Fitting a minibinder to the charged loops of a Tse2 toxin domain

Loops rich in arginine and lysine pose an awkward chemical problem. Their long, charged side chains and exposed backbone are comfortable in water, so a binder must replace whatever hydration it strips away. The site here was such a surface, on a Tse2 ADP-ribosyltransferase toxin domain-containing protein from Gemmataceae. Every structure and effect on binding below was computed rather than measured.

Target sequence: MKLYRVMKVAADGKPQVGTSGSMLGVRPTDPNNLNPNAVADVAAVDDTDLVKPGEGLSTSPNPHSRQPRRNQAVFEIETDDLDPVLKPNPDKPDHCLLEPSQPMSLEEYQRALADTRDLWQQVQ

Starting minibinder, 88 residues: MAEELLRELSAEELEFLLSLTEEEYFDKIDDFDIVKLRYGDDYPDRLSGTQRKIYAVRRGYEKEYDGDLEEEYRAFREDVERRLRELQ

Computed backbone of the complex, before any changes:
């Protein structure tokens, strides 16, 4: 299936890797929460904590679910191209997680997401 | 006016807003938009009261300046600095 995410564009035309809502990656939980604007994508705090099915990178089957801002584009990925360590979970009509297929460390999960970088194509 | 939304923020919340770089300022709306995408109509329950106020500020400035990002950020910073002076 086709999934979409609005992300910042790197110099090579691919998504920027990072932890913000406009990057390819997830934001871990900050237990000190000194940043009142931070919203975690996953419960993991440290690189060795587990990310489990049911949480992960937010995407949408709808290419118009979000509008790109400055230096952003709508990126498309075909889920049939994913390494099986990542699994699409369409948990709402306009939302789909790219979750880990089984528990893995945050470090491993972030790397698995980053390894998808070349699979994303700009479509807007 | 989006400036009126700043009246809902404490001095500490306003100082936090000034601590953001320009890139961080513009990125904040994306983090909240992901929460809204993820949780749908339930999204306000996933935000703290402070987060909801800051999201309202960011959307208000985005709406008022309608894509003029340089003017949006300049006005935002001037307005926050003015509001902090009023609170001192």
């Amino acid at each position: 299936m086709k999934l979409y995410r609005v992300m910042k564009v790197a110099a090579d035309g691919k998504p920027q890797v990072g932890t913000s809502g406009s990057m390819l990656g997830v934001r871990p939980t900050d237990p000190n929460n000194l940043n009142p604007n931070a919203v975690a994508d996953v419960a993991a705090v440290d690189d060795t904590d587990l990310v489990k099915p049911g949480e992960g990178l937010s995407t949408s089957p709808n290419p118009h679910s979000r509008q790109p801002r400055r230096n952003q584009a709508v990126f498309e990925i075909e889920t049939d191209d994913l390494d099986p360590v990542l699994k699409p979970n369409p948990d709402k009509p306009d939302h789909c997680l790219l979750e880990p297929s089984q528990p893995m460390s945050l470090e491993e999960y972030q790397r698995a997401l980053a390894d998808t970088r070349d699979l994303w194509q700009q479509v807007q | 006016m989006a400036e009126e939304l700043l009246r809902e923020l404490s001095a500490e919340e306003l100082e936090f807003l000034l601590s953001l770089t320009e890139e961080e300022y513009f990125d904040k709306i994306d983090d909240f938009d992901i929460v809204k995408l993820r949780y749908g109509d339930d999204y306000p329950d996933r935000l703290s009261g402070t987060q909801r106020k800051i999201y309202a500020v960011r959307r208000g400035y985005e709406k008022e300046y309608d894509g003029d990002l340089e003017e949006e950020y300049r006005a935002f910073r001037e307005d926050v600095e003015r509001r902090l002076r009023e609170l001192q």

The binder's third helix supplied most of the starting contacts. Each trial modified the best design so far and was compared with it.

The first trial combined Glu15Arg/Leu69Glu. Binder Glu15 had no steady partner, while Leu69 rested against target Arg70. Predicted association was strongly disfavored relative to the start. No reliable complex emerged, so contacts could not explain the loss.

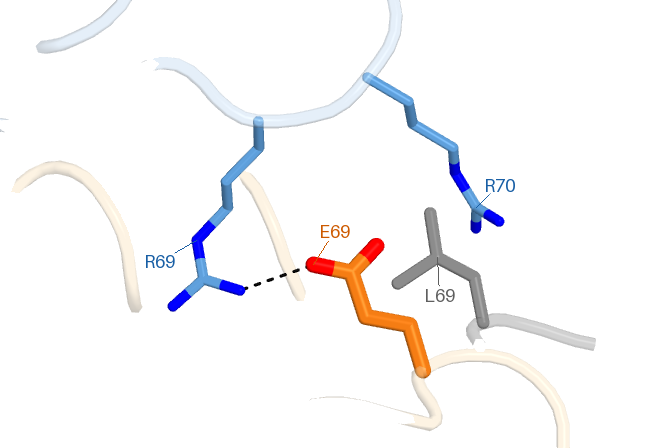
Leu69Glu near target Arg69 and Arg70, with the old side chain gray, the new one orange and target residues blue. Here and below, any dashes link polar atoms that lie close in one sampled model; the text follows the consensus of the predictions, so the two can differ.

Next came Asp27Gln/Gln51Trp. Binder Asp27 formed a salt bridge with target Lys8, and Gln51 hydrogen-bonded to the target backbone at Pro36 and Ala38. The prediction classed the pair as sharply affinity-reducing. The binder could not be placed confidently; lost charge or added bulk could have been responsible.

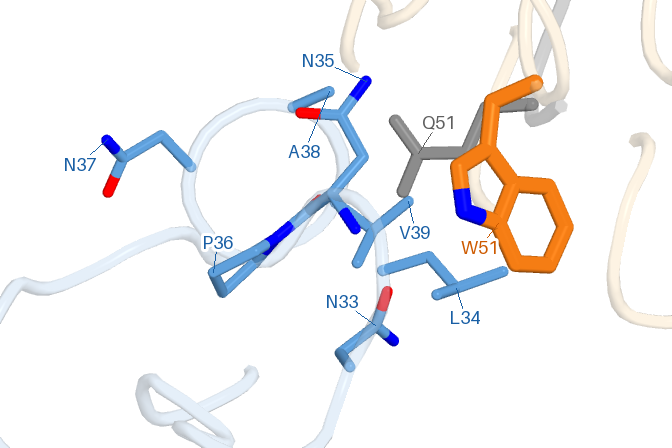
Gln51Trp beside the target stretch from Asn33 to Val39.

Ile29Phe/Leu69Glu replaced hydrophobic side chains lying against target Arg69 and Arg70, respectively. Predicted affinity rose above the start, and both substitutions were kept. Binder Glu69 formed a salt bridge with target Arg70, while Phe29 had no steady contact. Charge pairing plausibly helped, though neither substitution was tested alone.

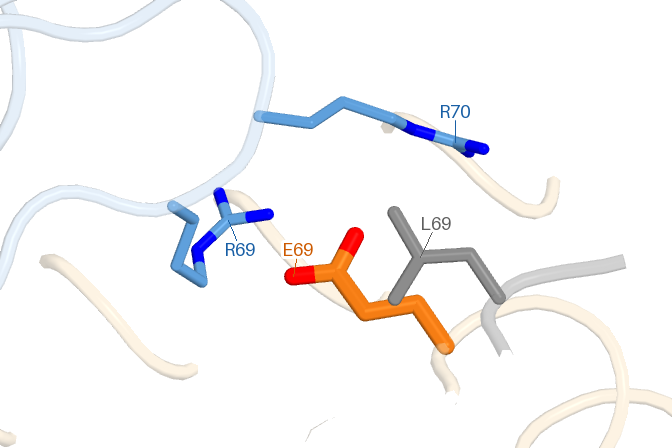
Leu69Glu with target Arg69 and Arg70.

Asp31His/Arg38Glu altered the third helix. Binder Asp31 paired with target Arg27 and bonded to the backbone of Gly21; binder Arg38 bonded to the target backbone at Asp41 and Gly54. This variant was expected to bind far worse. Its placement was uncertain, perhaps because histidine lacks aspartate's negative charge and glutamate cannot donate arginine's hydrogen bonds.

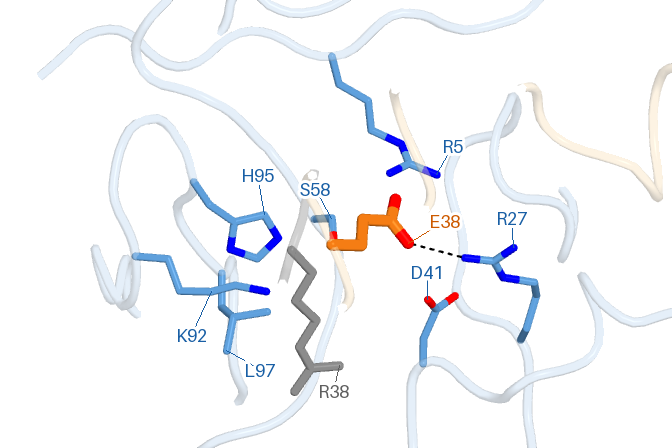
Arg38Glu among target Arg27, Asp41, Lys92 and His95.

Glu15Arg/Gln51Phe changed the unengaged Glu15 and the glutamine touching target Pro36 and Ala38. Modelled association was heavily disfavored, with no dependable arrangement of the chains. Phenylalanine's inability to hydrogen-bond to that loop may have contributed.

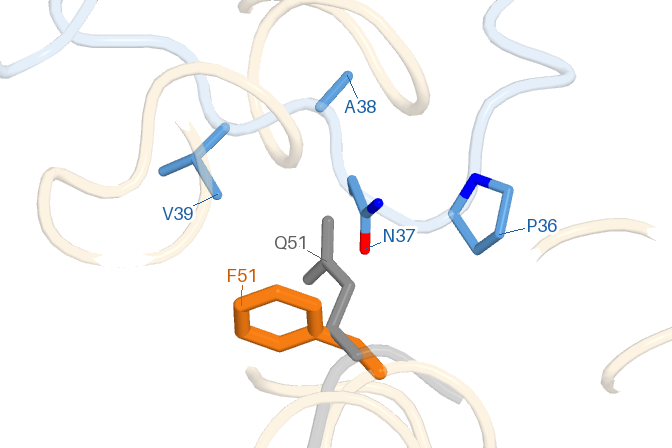
Gln51Phe laid onto the earlier design's pose, beside target Pro36 through Val39.

Gln51Val/Glu69Asp shortened both that glutamine and the acid paired with target Arg70. The combination was predicted to be strongly affinity-reducing. No trustworthy complex resulted, but valine lacks the amide, and aspartate may have lacked the reach.

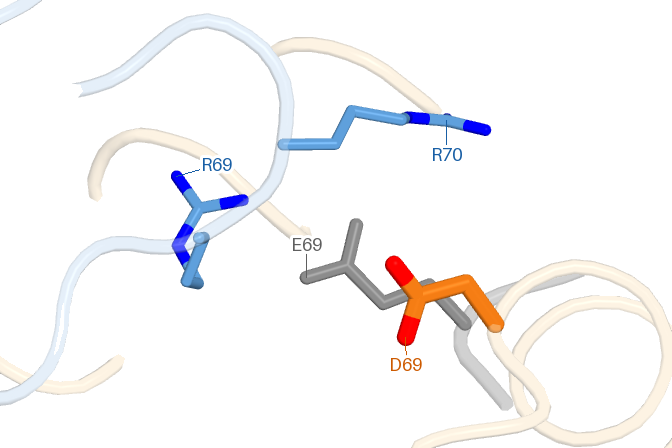
Glu69Asp laid onto the earlier design's pose, near target Arg69 and Arg70.

Phe16Tyr/Arg38Glu added a hydroxyl to the ring lying on target Asn35, Pro36 and Asn37, and reversed the charge of the backbone-binding arginine. Computed affinity sank far below the best design so far. Tyr16 only grazed target Asn35. Glu38 still touched target His95 and made a backbone hydrogen bond with Lys92, but lost arginine's bonds to target Asp41 and Gly54, a likely cost.

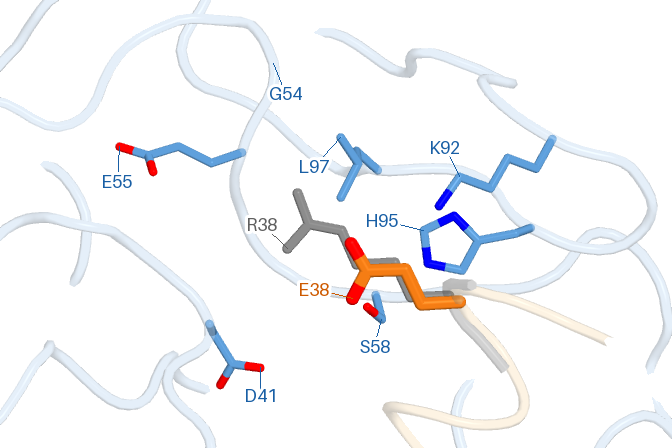
Arg38Glu with target Asp41, Gly54, Lys92 and His95.

Phe26Glu/Glu70Asp replaced a ring that skimmed target Arg69 and an acid with no steady partner. The binder was predicted to bind better, and both substitutions were carried forward. Glu26 formed a salt bridge with target Arg69, and Asp70 with target Arg70. Acids probably suited these neighboring positive charges, although binder Asp30 lost its own bridge to target Arg69.

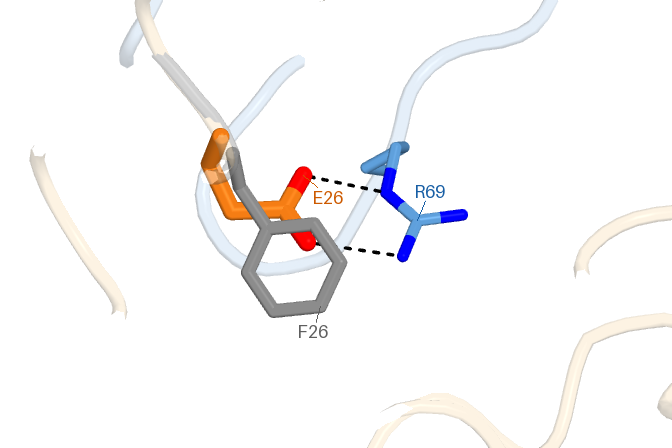
Phe26Glu beside target Arg69.

Gly67Asp/Glu69Pro changed a loop glycine without steady target contact and the glutamate now lying against target Arg69 and Arg70. Association was strongly disfavored in the prediction. Neither new residue engaged the target, and binder Glu26 lost its salt bridge. Proline removed a charge and may also have distorted the sixth helix.

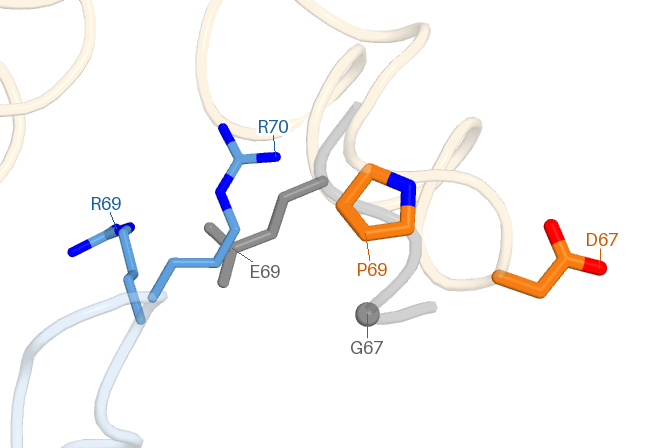
Gly67Asp/Glu69Pro near target Arg69 and Arg70.

Asp31Glu/Phe32Trp enlarged the acid held by target Gly21 and Arg27, along with the ring on target Val39. The computed effect was a large reduction in affinity, and the binder found no convincing position. Since charge was preserved, the trouble may have been fit.

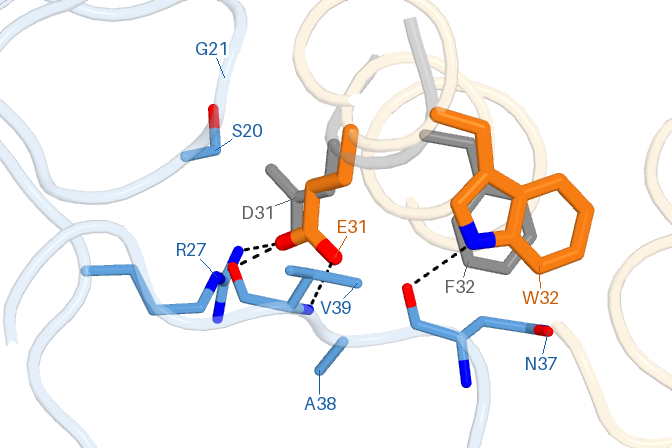
Asp31Glu/Phe32Trp with target Gly21, Arg27, Asn37 and Val39.

Phe16Val/Arg58Tyr followed. Binder Phe16 by now had no steady contact, and Arg58 lay against target Arg69, positive beside positive. Predicted affinity climbed, making this the best design so far. Val16 nestled against target Pro36, while Tyr58 both touched and hydrogen-bonded to target Asn37. Relief of repulsion and a better hold on the loop could each have helped. Binder Glu26 also switched its bridge to target Arg70.

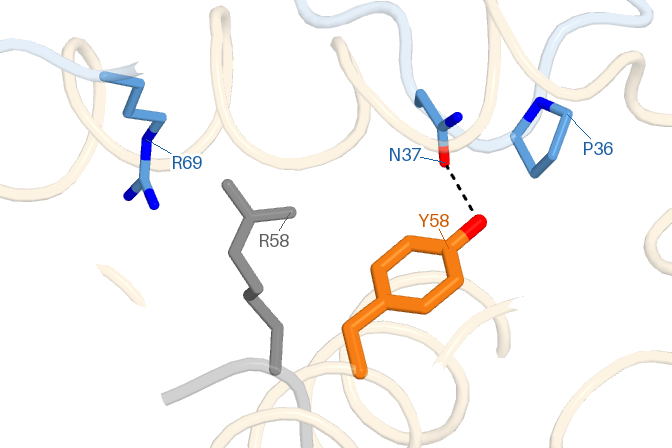
Arg58Tyr among target Pro36, Asn37 and Arg69.

Asp27Gln/Phe32Thr neutralized the partner of target Lys8 and removed a ring now resting on target Asn37. Binding was expected to be much worse. Gln27 merely brushed target Lys8, Ser20 and Met23, and Thr32 scarcely reached target Asn37, suggesting that neutral polar groups were poor substitutes for the charge, the ring or both.

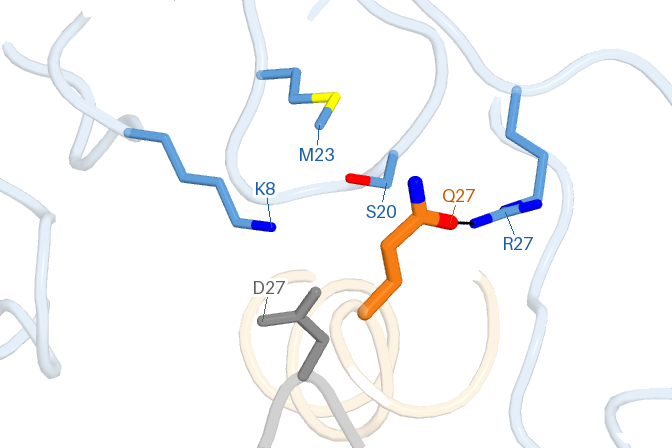
Asp27Gln near target Lys8, Ser20, Met23 and Arg27.

Leu37Phe/Arg38Met changed the leucine against target Ser60 and His95 and the arginine bonded to target Asp41 and Gly54. Modelled association was greatly disfavored. Phe37 spread across more of the target, including Ser58, Thr59 and Arg66, while Met38 made a backbone hydrogen bond with target Lys92. The broader contact may have meant crowding, or simply failed to repay the loss of arginine's bonds.

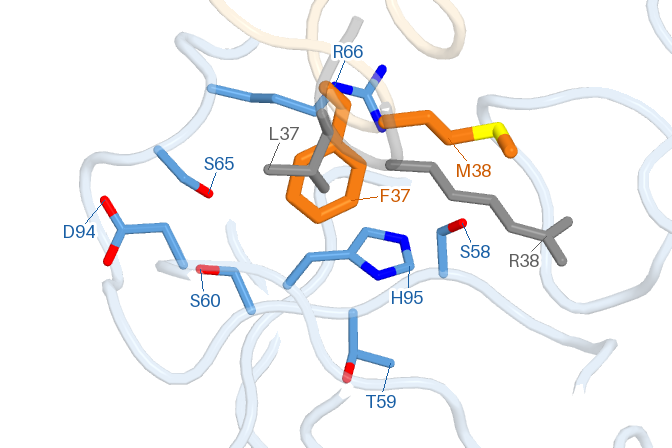
Leu37Phe/Arg38Met with target Ser58, Ser60, Arg66 and His95.

Phe29Asn/Glu69Tyr replaced a ring that had settled onto target Arg69 and the acid bridging to target Arg70. The prediction classed this as affinity-reducing. Both new side chains still lay against their arginines, but tyrosine could not form the salt bridge, which may explain the decline.

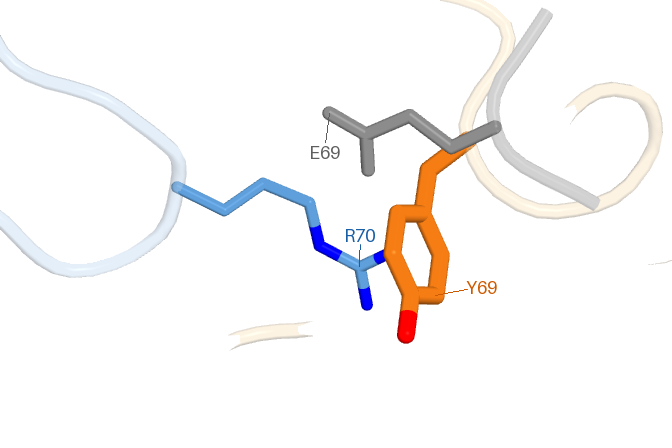
Glu69Tyr beside target Arg70.

Lys28Gln/Tyr58Thr involved two neighbors of target Asn37: the lysine grazed it and the tyrosine hydrogen-bonded to it. Computed affinity fell far below the best design so far. Gln28 gained a hydrogen bond to that asparagine, but Thr58 had no steady contact and binder Asp31 lost packing. The new bond apparently did not compensate.

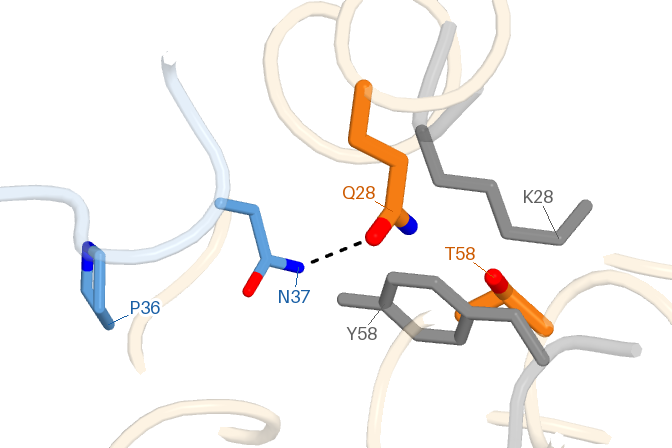
Lys28Gln/Tyr58Thr near target Pro36 and Asn37.

Phe32Ile/Tyr58Phe altered two rings touching target Asn37. The variant was expected to bind worse. Both replacements kept that contact, but Phe58 had no hydroxyl for the hydrogen bond. That may have mattered, though binder Glu26, Arg38 and Gln51 also lost polar contacts.

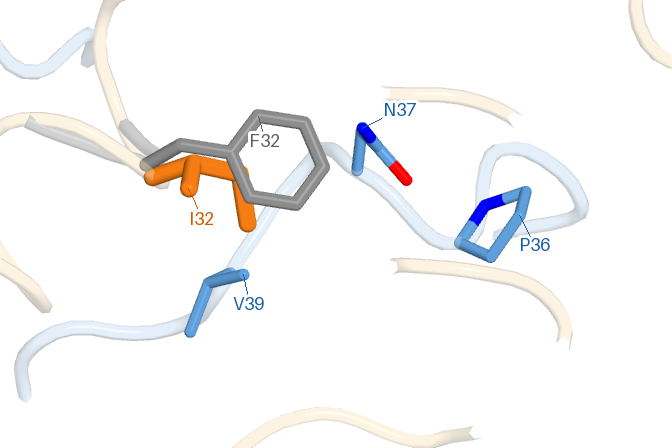
Phe32Ile with target Pro36, Asn37 and Val39.

Ile34Tyr/Arg38Thr enlarged the residue against target Gly21 and Ser58 and shortened the one reaching target Asp41 and Gly54. Predicted association was strongly disfavored. Tyr34 reached target Arg5 and bonded to the backbone of Val6, while Thr38 hydrogen-bonded to target Ser58 and His95. These additions seemingly could not offset the missing arginine or the extra bulk.

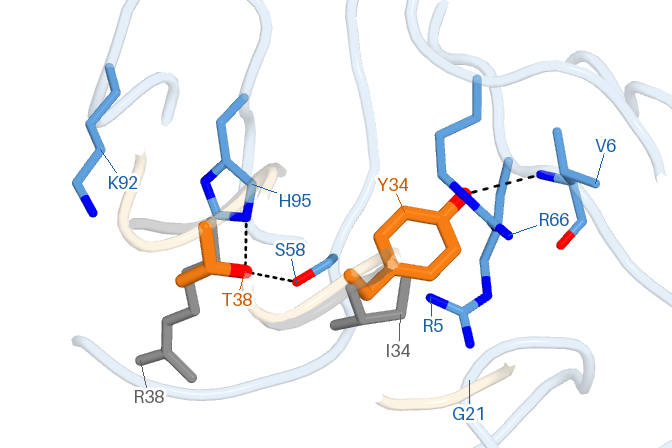
Ile34Tyr/Arg38Thr among target Arg5, Val6, Ser58 and His95.

The best design overall came from the eleventh trial. It carried Phe16Val/Phe26Glu/Ile29Phe/Arg58Tyr/Leu69Glu/Glu70Asp and was predicted to bind far better than the start, with a confidently modelled interface.

Final sequence: MAEELLRELSAEELEVLLSLTEEEYEDKFDDFDIVKLRYGDDYPDRLSGTQRKIYAVYRGYEKEYDGDEDEEYRAFREDVERRLRELQ

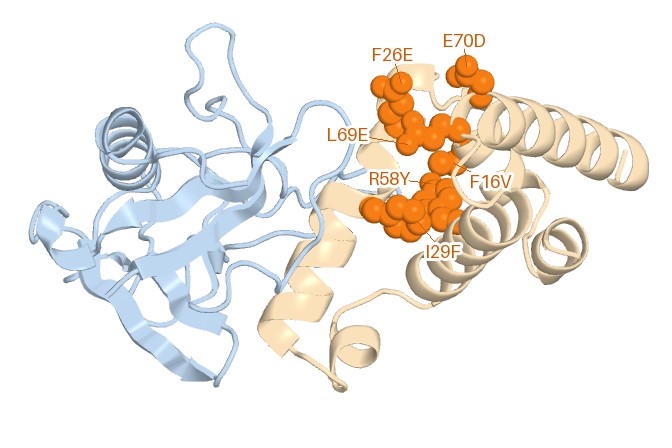
The final complex, with the target pale blue, the binder pale orange and side chains that differ from the start as orange spheres.

For this target, the predictions favored an acidic third helix: binder Asp27 for target Lys8, the short Asp31 for target Arg27 and nearby backbone, and Asp30 for target Ser22 and Gln72. Binder Phe32, Ile34, Val35 and Leu37 supplied the packing. Binder Arg38 provided a long hydrogen-bond donor for the target backbone, and every pair that replaced it, or Gln51, was predicted to bind far worse.

Around target Arg69 and Arg70, the predictions favored acids, with binder Glu26, Asp33, Glu62 and Glu69 making the final salt bridges. Along the target loop from Pro36 to Ala38, they favored a compact hydrophobic residue at binder position 16, an amide at 51 and a hydroxyl-bearing ring at 58. Because substitutions came in pairs, these individual preferences remain inferences. Together they argued against placing positive charge beside target Arg69, removing established salt bridges, or trading backbone hydrogen bonds for extra bulk.